# Fitting a minibinder to a GreA/GreB C-terminal domain protein

This site poses a problem of mixed chemistry: a binder must cover oily and aromatic side chains while accommodating the charged ones beside them. The target is a transcription elongation factor GreA/GreB C-terminal domain-containing protein from Candidatus Omnitrophota.

Target sequence: MCIIKKSDYRRIKELIIGYEAGSFPDRQTKKRILFLKEKLNKAKKVDDASLGLVDIVYLNSAVRFKNISTAEEKEYLFVIPKIECKELGRVSVLSNLGIALLGHKKGDTVEVKEFDGSKYSVQILKIQPTSELWIKRLEQYI

Starting binder, 80 residues: SVLSRSSLRALKSALRSKDYERKLRVARRILRSLEARDEALAGSTGDGAAELRRRIRIVMIWLDEMIEVVEVQEAEAQQQ

Structure prediction before any mutation:
């Protein structure tokens, strides 16, 4: 089901190693990391050049999605944790949302599980390069 | 307007390239130009000047944010 670029696979594994080495993560964080590791192991790993026109969520992609229950749309850039800033629209690829969306395609409906046990579903509406999100935001300001 | 047509075109082109150094060079040049223009408007009065300064400052904040992200992306790419 999930497709992951080989470069993303390598980078995210490095991020996980650094995450585990540098902290004493709580039980919920450990569970999230185990889920991500399982997802990475089961995913089809493809050369970055092999993706063609299939739009999947990847590290440094801009993703527009809709919460199915509320109909609210959001658009985030999915980034490494170091530069996460949710109020500025940058969300960690290691967050609950980032882990859930990684490797999914445009049109997919994906369930997101929060730490408190609650769940919600989002539908992926659009995936595009980081540059297009920056240009879109620039055009709103000028 | 906040940006000339040529500056806007250059920035969009740089953002779409895979050349991080070009992105940073173009963004920093435009940021400096906007800083100078904002300073030049500081003595001006009236609703038009105030509105233009506000829009300039929004774009300056956007450029600072974009530069920060691109700097991190450049560092990541050099380590891969």
């Amino acid at each position: 089901m999930c497709i992951i670029k080989k470069s993303d696979y390598r980078r995210i594994k490095e991020l996980i190693i650094g995450y585990e080495a540098g902290s004493f993560p709580d039980r919920q964080t450990k569970k999230r990391i185990l889920f991500l590791k399982e997802k990475l192991n089961k995913a089809k790993k493809v050369d970055d050049a092999s993706l063609g026109l299939v739009d999947i969520v990847y590290l440094n992609s801009a993703v527009r999605f809709k919460n199915i229950s509320t109909a609210e749309e959001k658009e985030y850039l999915f980034v490494i944790p170091k530069i996460e800033c949710k109020e500025l629209g940058r969300v960690s690829v290691l967050s609950n949302l980032g882990i859930a969306l990684l490797g999914h395609k445009k049109g997919d409906t994906v369930e997101v599980k929060e730490f408190d046990g609650s769940k919600y579903s989002v539908q992926i509406l659009k995936i595009q390069p980081t540059s297009e999100l920056w240009i879109k935001r620039l055009e709103q300001y000028i | 307007s906040v940006l000339s047509r040529s500056s806007l075109r250059a920035l969009k082109s740089a953002l779409r390239s895979k050349d991080y150094e070009r992105k940073l060079r173009v963004a920093r040049r435009i940021l400096r130009s906007l800083e100078a223009r904002d300073e030049a408007l500081a003595g001006s009065t009236g609703d038009g000047a105030a509105e233009l300064r506000r829009r300039i400052r929004i774009v300056m904040i956007w450029l600072d944010e974009m530069i920060e992200v691109v700097e991190v992306q450049e560092a990541e790419a050099q380590q891969q």

All structures here are computed, and every verdict on binding comes from a predicted interface score, not an experiment.

The binder meets the target with its N-terminal loop and its first and third helices. Each mutant changes binder residues in the current lead, initially the starting design, and is compared with that lead.

## Valine in place of Leu3, leucine in place of Gln73, histidine in place of Glu76

Q: Loop residue Leu3 grazes target Leu138 and Ile142. On the third helix, Gln73 brushes target Asn60, while Glu76 forms a salt bridge with target Arg11 and rests on Ile80. How does this mutant fare?

A: Predicted affinity falls. Val3 and Leu73 make only glancing contacts, and His76 hydrogen-bonds to target Arg11. Losing the charge pair may contribute, though no change is isolated.

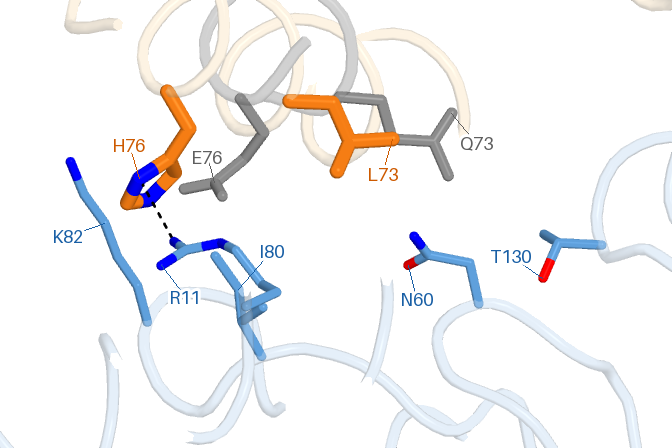
Histidine in place of Glu76 and leucine in place of Gln73 near target Arg11, Asn60 and Ile80, with old side chains gray, new ones orange and target residues blue. Only one of the repeated predictions is pictured each time, with dashes for its possible hydrogen bonds; a bond that most other predictions lack is treated as absent in the text.

## Glutamine in place of Val69

Q: Val69, on the third helix, lies against target Arg90 and Trp134. Does a polar side chain suit this spot?

A: It is strongly disfavored by the calculation. The binder shifts, and Gln69 only skims target Trp134 and its neighbors. A long amide probably fits this surface less well than compact, oily valine.

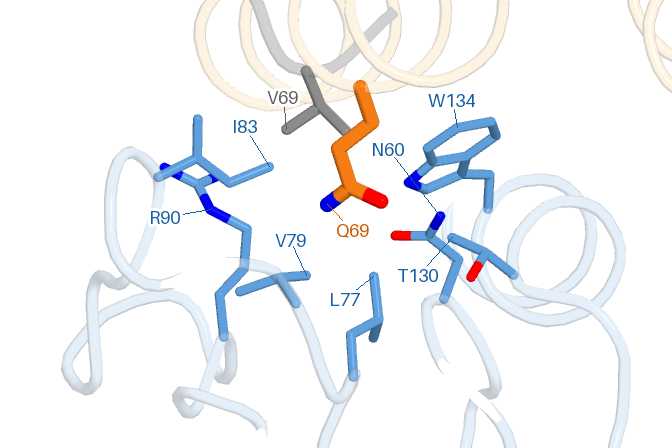
Glutamine in place of Val69, with target Ile83, Arg90 and Trp134.

## Alanine in place of Val2

Q: Val2, in the loop, touches target Ile142. What does trimming it do?

A: Predicted affinity is about level, so the lead stays. Ala2 and Leu3 form backbone hydrogen bonds with target Tyr141, perhaps offsetting the lost packing.

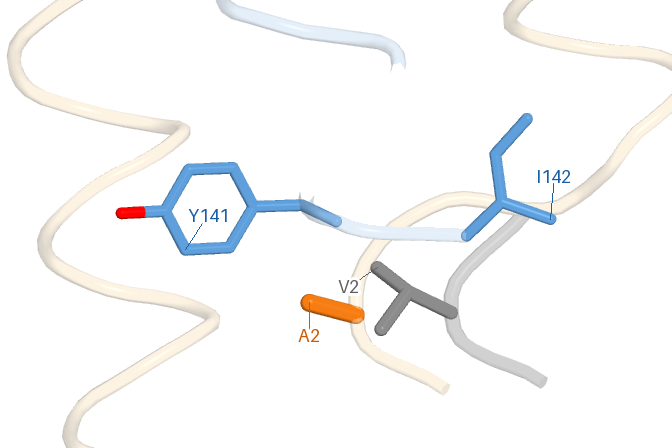
Alanine in place of Val2, with target Tyr141 and Ile142.

## Alanine in place of Leu8, tyrosine in place of Arg16, glutamine in place of Glu76

Q: On the first helix, Leu8 covers target Leu138 and Ile142, while Arg16 pairs with target Glu132 and touches Ile135. Glu76 pairs with target Arg11. What follows?

A: Predicted affinity falls sharply. The pose moves, Ala8 keeps only target Ile142, and both salt bridges vanish, although Tyr16 still touches Ile135. These losses plausibly add up.

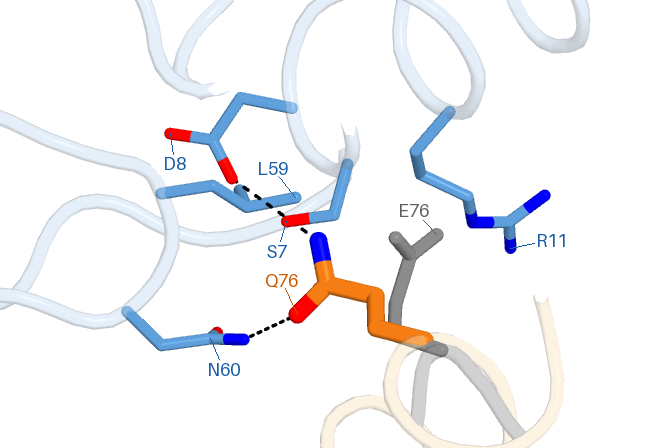
Glutamine in place of Glu76 near target Asp8, Arg11 and Asn60, with the old binder laid onto the new pose.

## Phenylalanine in place of Leu3, arginine in place of Lys12, lysine in place of Met66

Q: Leu3 makes only light contact. First-helix Lys12 touches target Ile135 and pairs with Glu139, and third-helix Met66 lies on target Trp134. How do the replacements compare?

A: The mutant is far inferior by the score. Phe3 packs against target Leu138 and Ile142, Arg12 keeps the salt bridge, and Lys66 still meets Trp134. The contacts leave this unexplained, though partly burying lysine's charge could be costly.

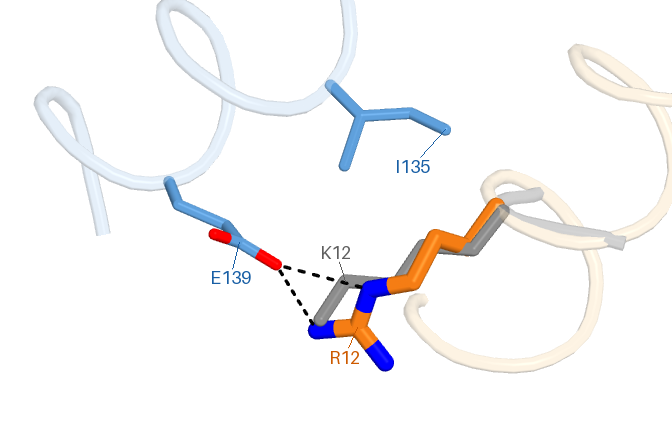
Arginine in place of Lys12, with target Ile135 and Glu139.

## Histidine in place of Leu8, methionine in place of Ile58, glutamine in place of Glu76

Q: Leu8 covers target Leu138 and Ile142, third-helix Ile58 leans on target Tyr141, and Glu76 pairs with target Arg11. What is the net effect?

A: The calculation finds little difference, and the lead stays. His8 keeps leucine's partners, adds target Glu139 and hydrogen-bonds to the Ile135 backbone. Met58 retains target Tyr141, which also gains backbone bonds from the binder's loop. These gains may balance the salt bridges lost at binder positions 12 and 76.

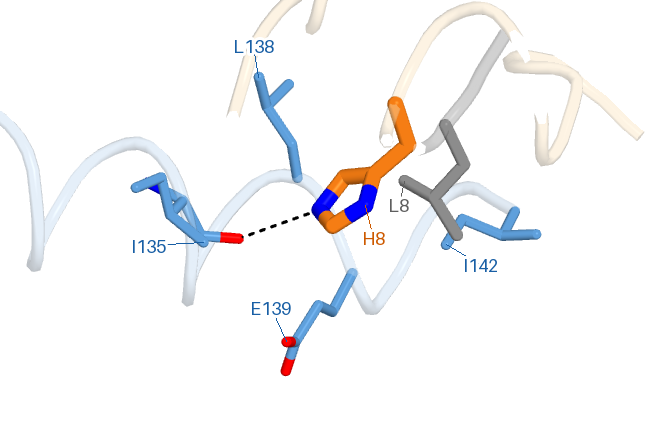
Histidine in place of Leu8, with target Ile135, Leu138, Glu139 and Ile142.

## Isoleucine in place of Leu8, phenylalanine in place of Arg55, leucine in place of Glu76

Q: Leu8 meets target Leu138 and Ile142, third-helix Arg55 grazes target Tyr141 and Ile142, and Glu76 pairs with target Arg11. Do oily replacements help?

A: The combination is computed to be unfavorable. Phe55 settles on target Tyr141, but Ile8 loses Leu138, and Leu76 touches Arg11 without a complementary charge. The losses apparently outweigh the gain.

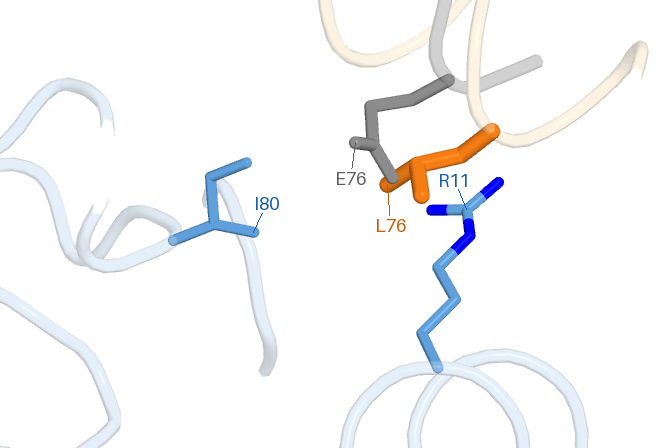
Leucine in place of Glu76, with target Arg11 and Ile80.

## Tryptophan in place of Val2, glutamate in place of Leu15, threonine in place of Glu76

Q: Val2 touches target Ile142, first-helix Leu15 rests on target Ile135, and Glu76 pairs with target Arg11. What happens?

A: Predicted affinity falls steeply, and no reliable binding arrangement emerges. A carboxylate facing oily target Ile135, near Glu132, is one suspect among the changes.

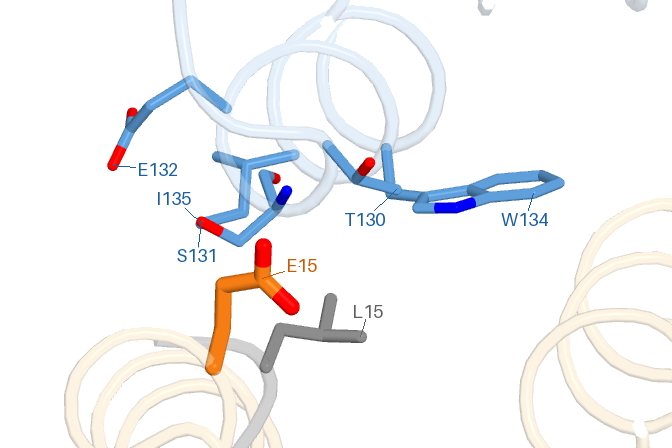
Glutamate in place of Leu15 near target Glu132, Trp134 and Ile135, with the mutant laid onto the earlier pose.

## Asparagine in place of Glu76

Q: Glu76 reaches target Arg11 and Ile80. Can a shorter, neutral residue do the same job?

A: The mutant is inferior by the score. Asn76 hardly reaches either partner. This lone change suggests that glutamate's length and charge help, although the mutant carrying His8, Met58 and Gln76 manages without the salt bridge.

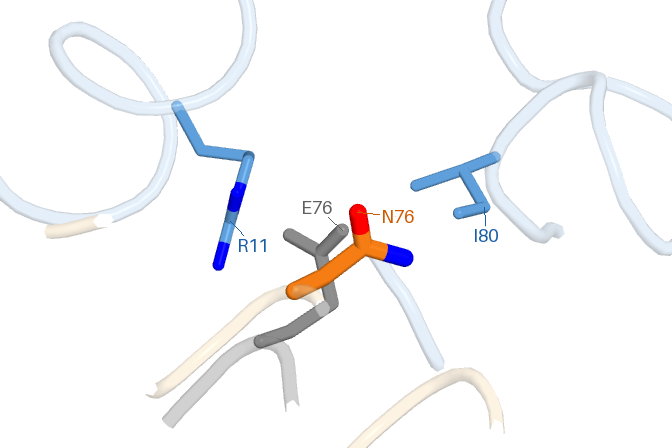
Asparagine in place of Glu76, with target Arg11 and Ile80.

## Phenylalanine in place of Glu65

Q: Glu65, on the third helix, pairs with target Arg90 and touches Leu88 and Trp134. How does an aromatic ring do here?

A: It is computed to be highly unfavorable. Phe65 contacts target Leu77, Ile83, Arg90 and Trp134, but the binder shifts, and Leu8, Val69 and Val72 each lose a partner. The ring probably disturbs the fit while removing a polar partner for the arginine.

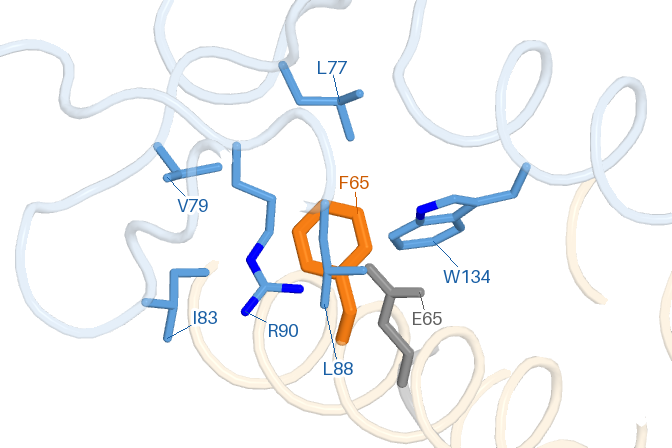
Phenylalanine in place of Glu65, with target Leu77, Ile83, Arg90 and Trp134.

## Threonine in place of Leu11, lysine in place of Leu15, leucine in place of Arg16

Q: Along the first helix, Leu11 touches target Leu138, Leu15 and Arg16 touch target Ile135, and Arg16 also pairs with Glu132. What does rearranging the polarity do?

A: The calculation strongly disfavors it and cannot place the binder with confidence. Polar groups replace oily contacts and an oily group replaces a charge partner, which likely mismatches the target helix.

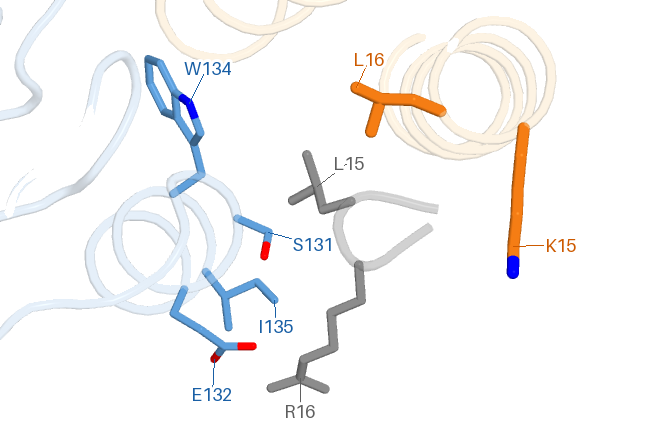
Leucine in place of Arg16 and lysine in place of Leu15 near target Glu132 and Ile135, with the mutant laid onto the earlier pose.

## Valine in place of Leu3, arginine in place of Leu11, alanine in place of Glu76

Q: Leu3 grazes target Leu138, Leu11 presses against it, and Glu76 pairs with target Arg11. Where does this mutant rank?

A: It is far inferior by the score, with no dependable pose. Putting a charge against target Leu138 may be the problem, but the other changes could share the blame.

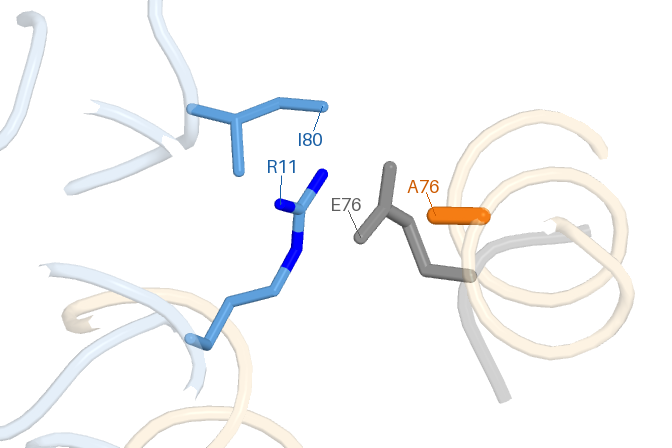
Alanine in place of Glu76 near target Arg11 and Ile80, with the mutant laid onto the earlier pose.

## Lysine in place of Leu11, leucine in place of Val69, glutamine in place of Glu76

Q: Leu11 meets target Leu138, Val69 meets target Arg90 and Trp134, and Glu76 pairs with target Arg11. What is the result?

A: Predicted affinity falls a long way, and the pose is uncertain. Each polar replacement of Leu11 accompanies such an outcome, hinting that the position needs an oily residue, though none is tested alone. Leu69 cannot be judged separately.

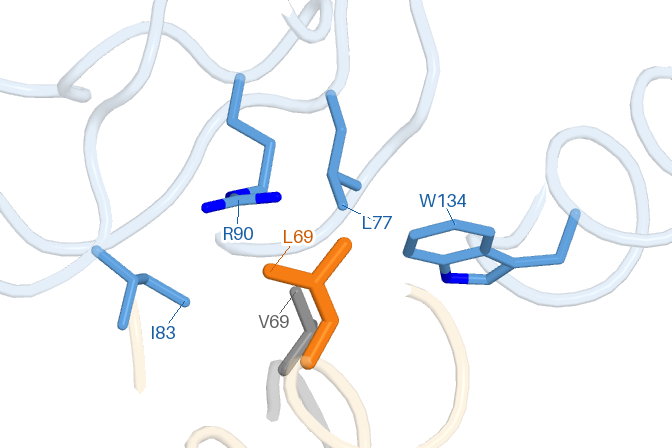
Leucine in place of Val69 near target Ile83, Arg90 and Trp134, with the mutant laid onto the earlier pose.

## Phenylalanine in place of Leu8, lysine in place of Arg55, asparagine in place of Glu65

Q: Leu8 covers target Leu138 and Ile142, Arg55 grazes target Tyr141, and Glu65 pairs with target Arg90. How does this set perform?

A: Predicted affinity rises, and the mutant becomes the current lead. Phe8 spans target Ile135, Leu138, Glu139 and Ile142, Lys55 lies on Tyr141, and Asn65 hydrogen-bonds to Arg90. The loop gains backbone bonds to target Tyr141, while binder Lys12 loses its salt bridge and Trp62 leaves target Trp134. Broader coverage of the target helix may explain the gain, but the credit belongs to the set.

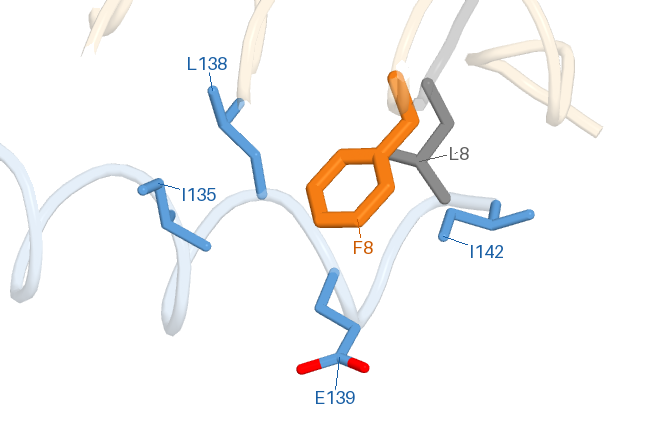
Phenylalanine in place of Leu8, with target Ile135, Leu138, Glu139 and Ile142.

## Isoleucine in place of Trp62

Q: In the current lead, third-helix Trp62 rests on target Arg137. What does a smaller side chain do?

A: It is favored by the calculation and is carried forward. Ile62 packs against target Leu138, and Asn65 now hydrogen-bonds to the target's Leu88 backbone. Less bulk may let the helix seat more closely.

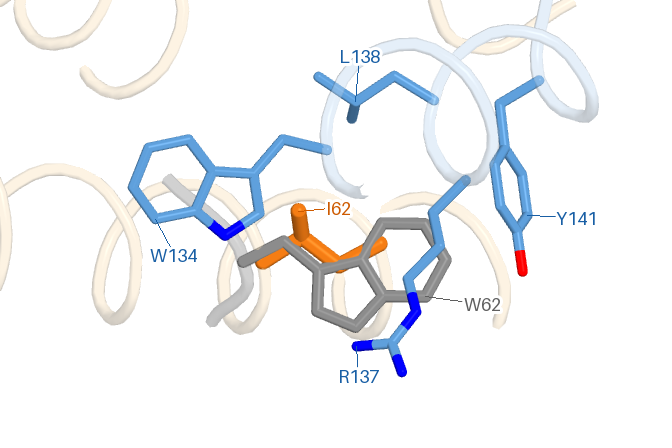
Isoleucine in place of Trp62, with target Trp134, Arg137, Leu138 and Tyr141.

## Glutamine in place of Val72

Q: Third-helix Val72 touches Ile80 and Ile83 in a target loop. Does polarity matter here?

A: Predicted affinity holds roughly steady, and the change is not kept. Gln72 retains both contacts, perhaps using its carbon stem while the amide stays exposed.

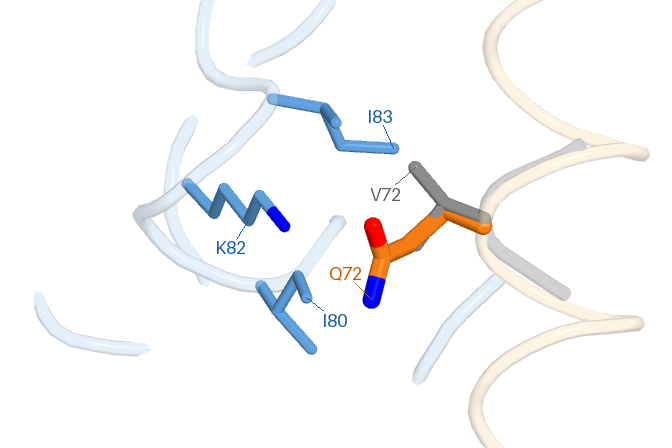
Glutamine in place of Val72, with target Ile80, Lys82 and Ile83.

## Isoleucine in place of Leu3

Q: Leu3 now packs against target Leu138 and forms a backbone hydrogen bond with Tyr141. How does its isomer compare?

A: The two are about equal by the score, so leucine stays. Ile3 preserves both interactions, as seems reasonable for a similarly oily residue.

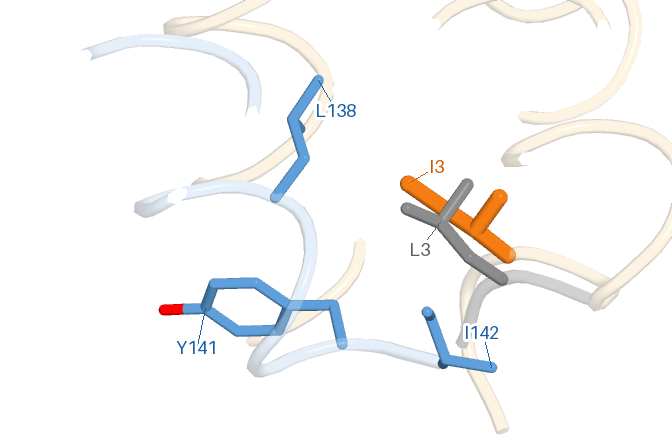
Isoleucine in place of Leu3, with target Leu138, Tyr141 and Ile142.

## Methionine in place of Gln79

Q: Gln79, at the third helix's end, has no lasting contact with the target. What does methionine do there?

A: The change is computed to be roughly neutral and is left behind. Met79 finds no steady partner either, which probably explains the tie.

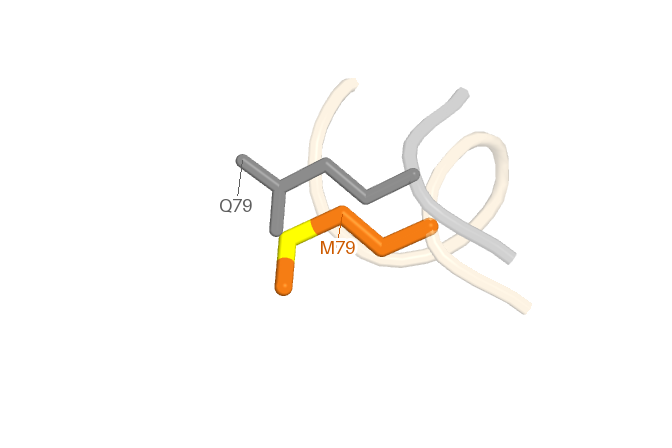
Methionine in place of Gln79, with no target residue close enough to draw.

## Aspartate in place of Asn65

Q: Asn65 hydrogen-bonds to target Arg90 and the Leu88 backbone. How does its charged counterpart fare?

A: Predicted affinity falls, and asparagine stays. Asp65 forms a salt bridge with target Arg90 and touches Leu88, but loses the backbone bond. Unlike an amide, a carboxylate cannot donate a hydrogen bond, which may cost more than the charge pair returns.

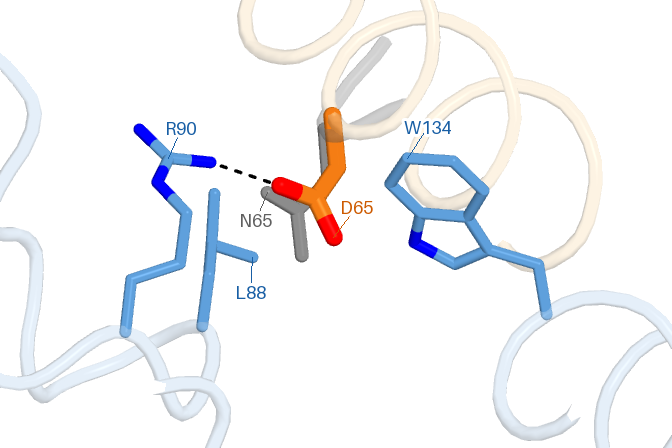
Aspartate in place of Asn65, with target Leu88, Arg90 and Trp134.

## What this target wants

The best design carries Phe8, Lys55, Ile62 and Asn65. It is far superior to the start by the score, and its interface is predicted with confidence.

Final binder: SVLSRSSFRALKSALRSKDYERKLRVARRILRSLEARDEALAGSTGDGAAELRRKIRIVMIILDNMIEVVEVQEAEAQQQ

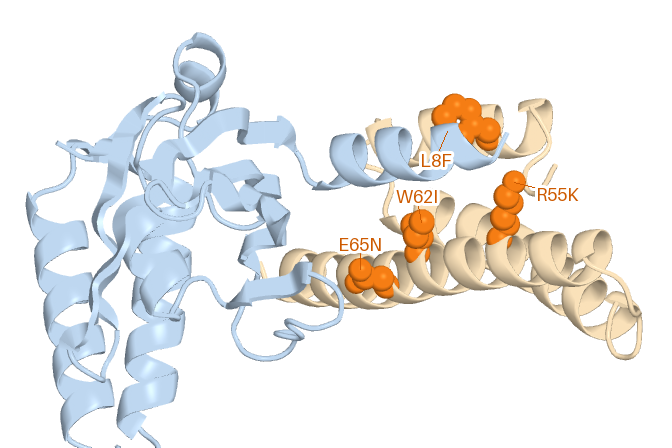
The final complex, with the target pale blue, the binder pale orange and side chains that differ from the start as orange spheres.

The predictions favor oily coverage of the target helix bearing Trp134, Ile135, Leu138 and Tyr141. The binder supplies a broad ring at position 8, leucines at 3 and 15, isoleucine in preference to tryptophan at 62, and compact valine at 69. Its Lys55, Ile58 and Val59 meet target Tyr141, which also bonds to the loop's backbone, while Met66 and Val70 help cover target Trp134.

Around that patch, the favored design places polar partners: Asn65 for target Arg90 and the Leu88 backbone, Glu68 for target Arg90, Arg16 for target Glu132, and Glu76 for target Arg11. Binder positions 2, 3, 72 and 79 tolerate the single changes tried.

The calculations argue against phenylalanine or aspartate at binder position 65, glutamine at 69 and asparagine at 76. Less certainly, because the evidence comes from combined changes, they also discourage polar or charged residues at 11, 15 and 66.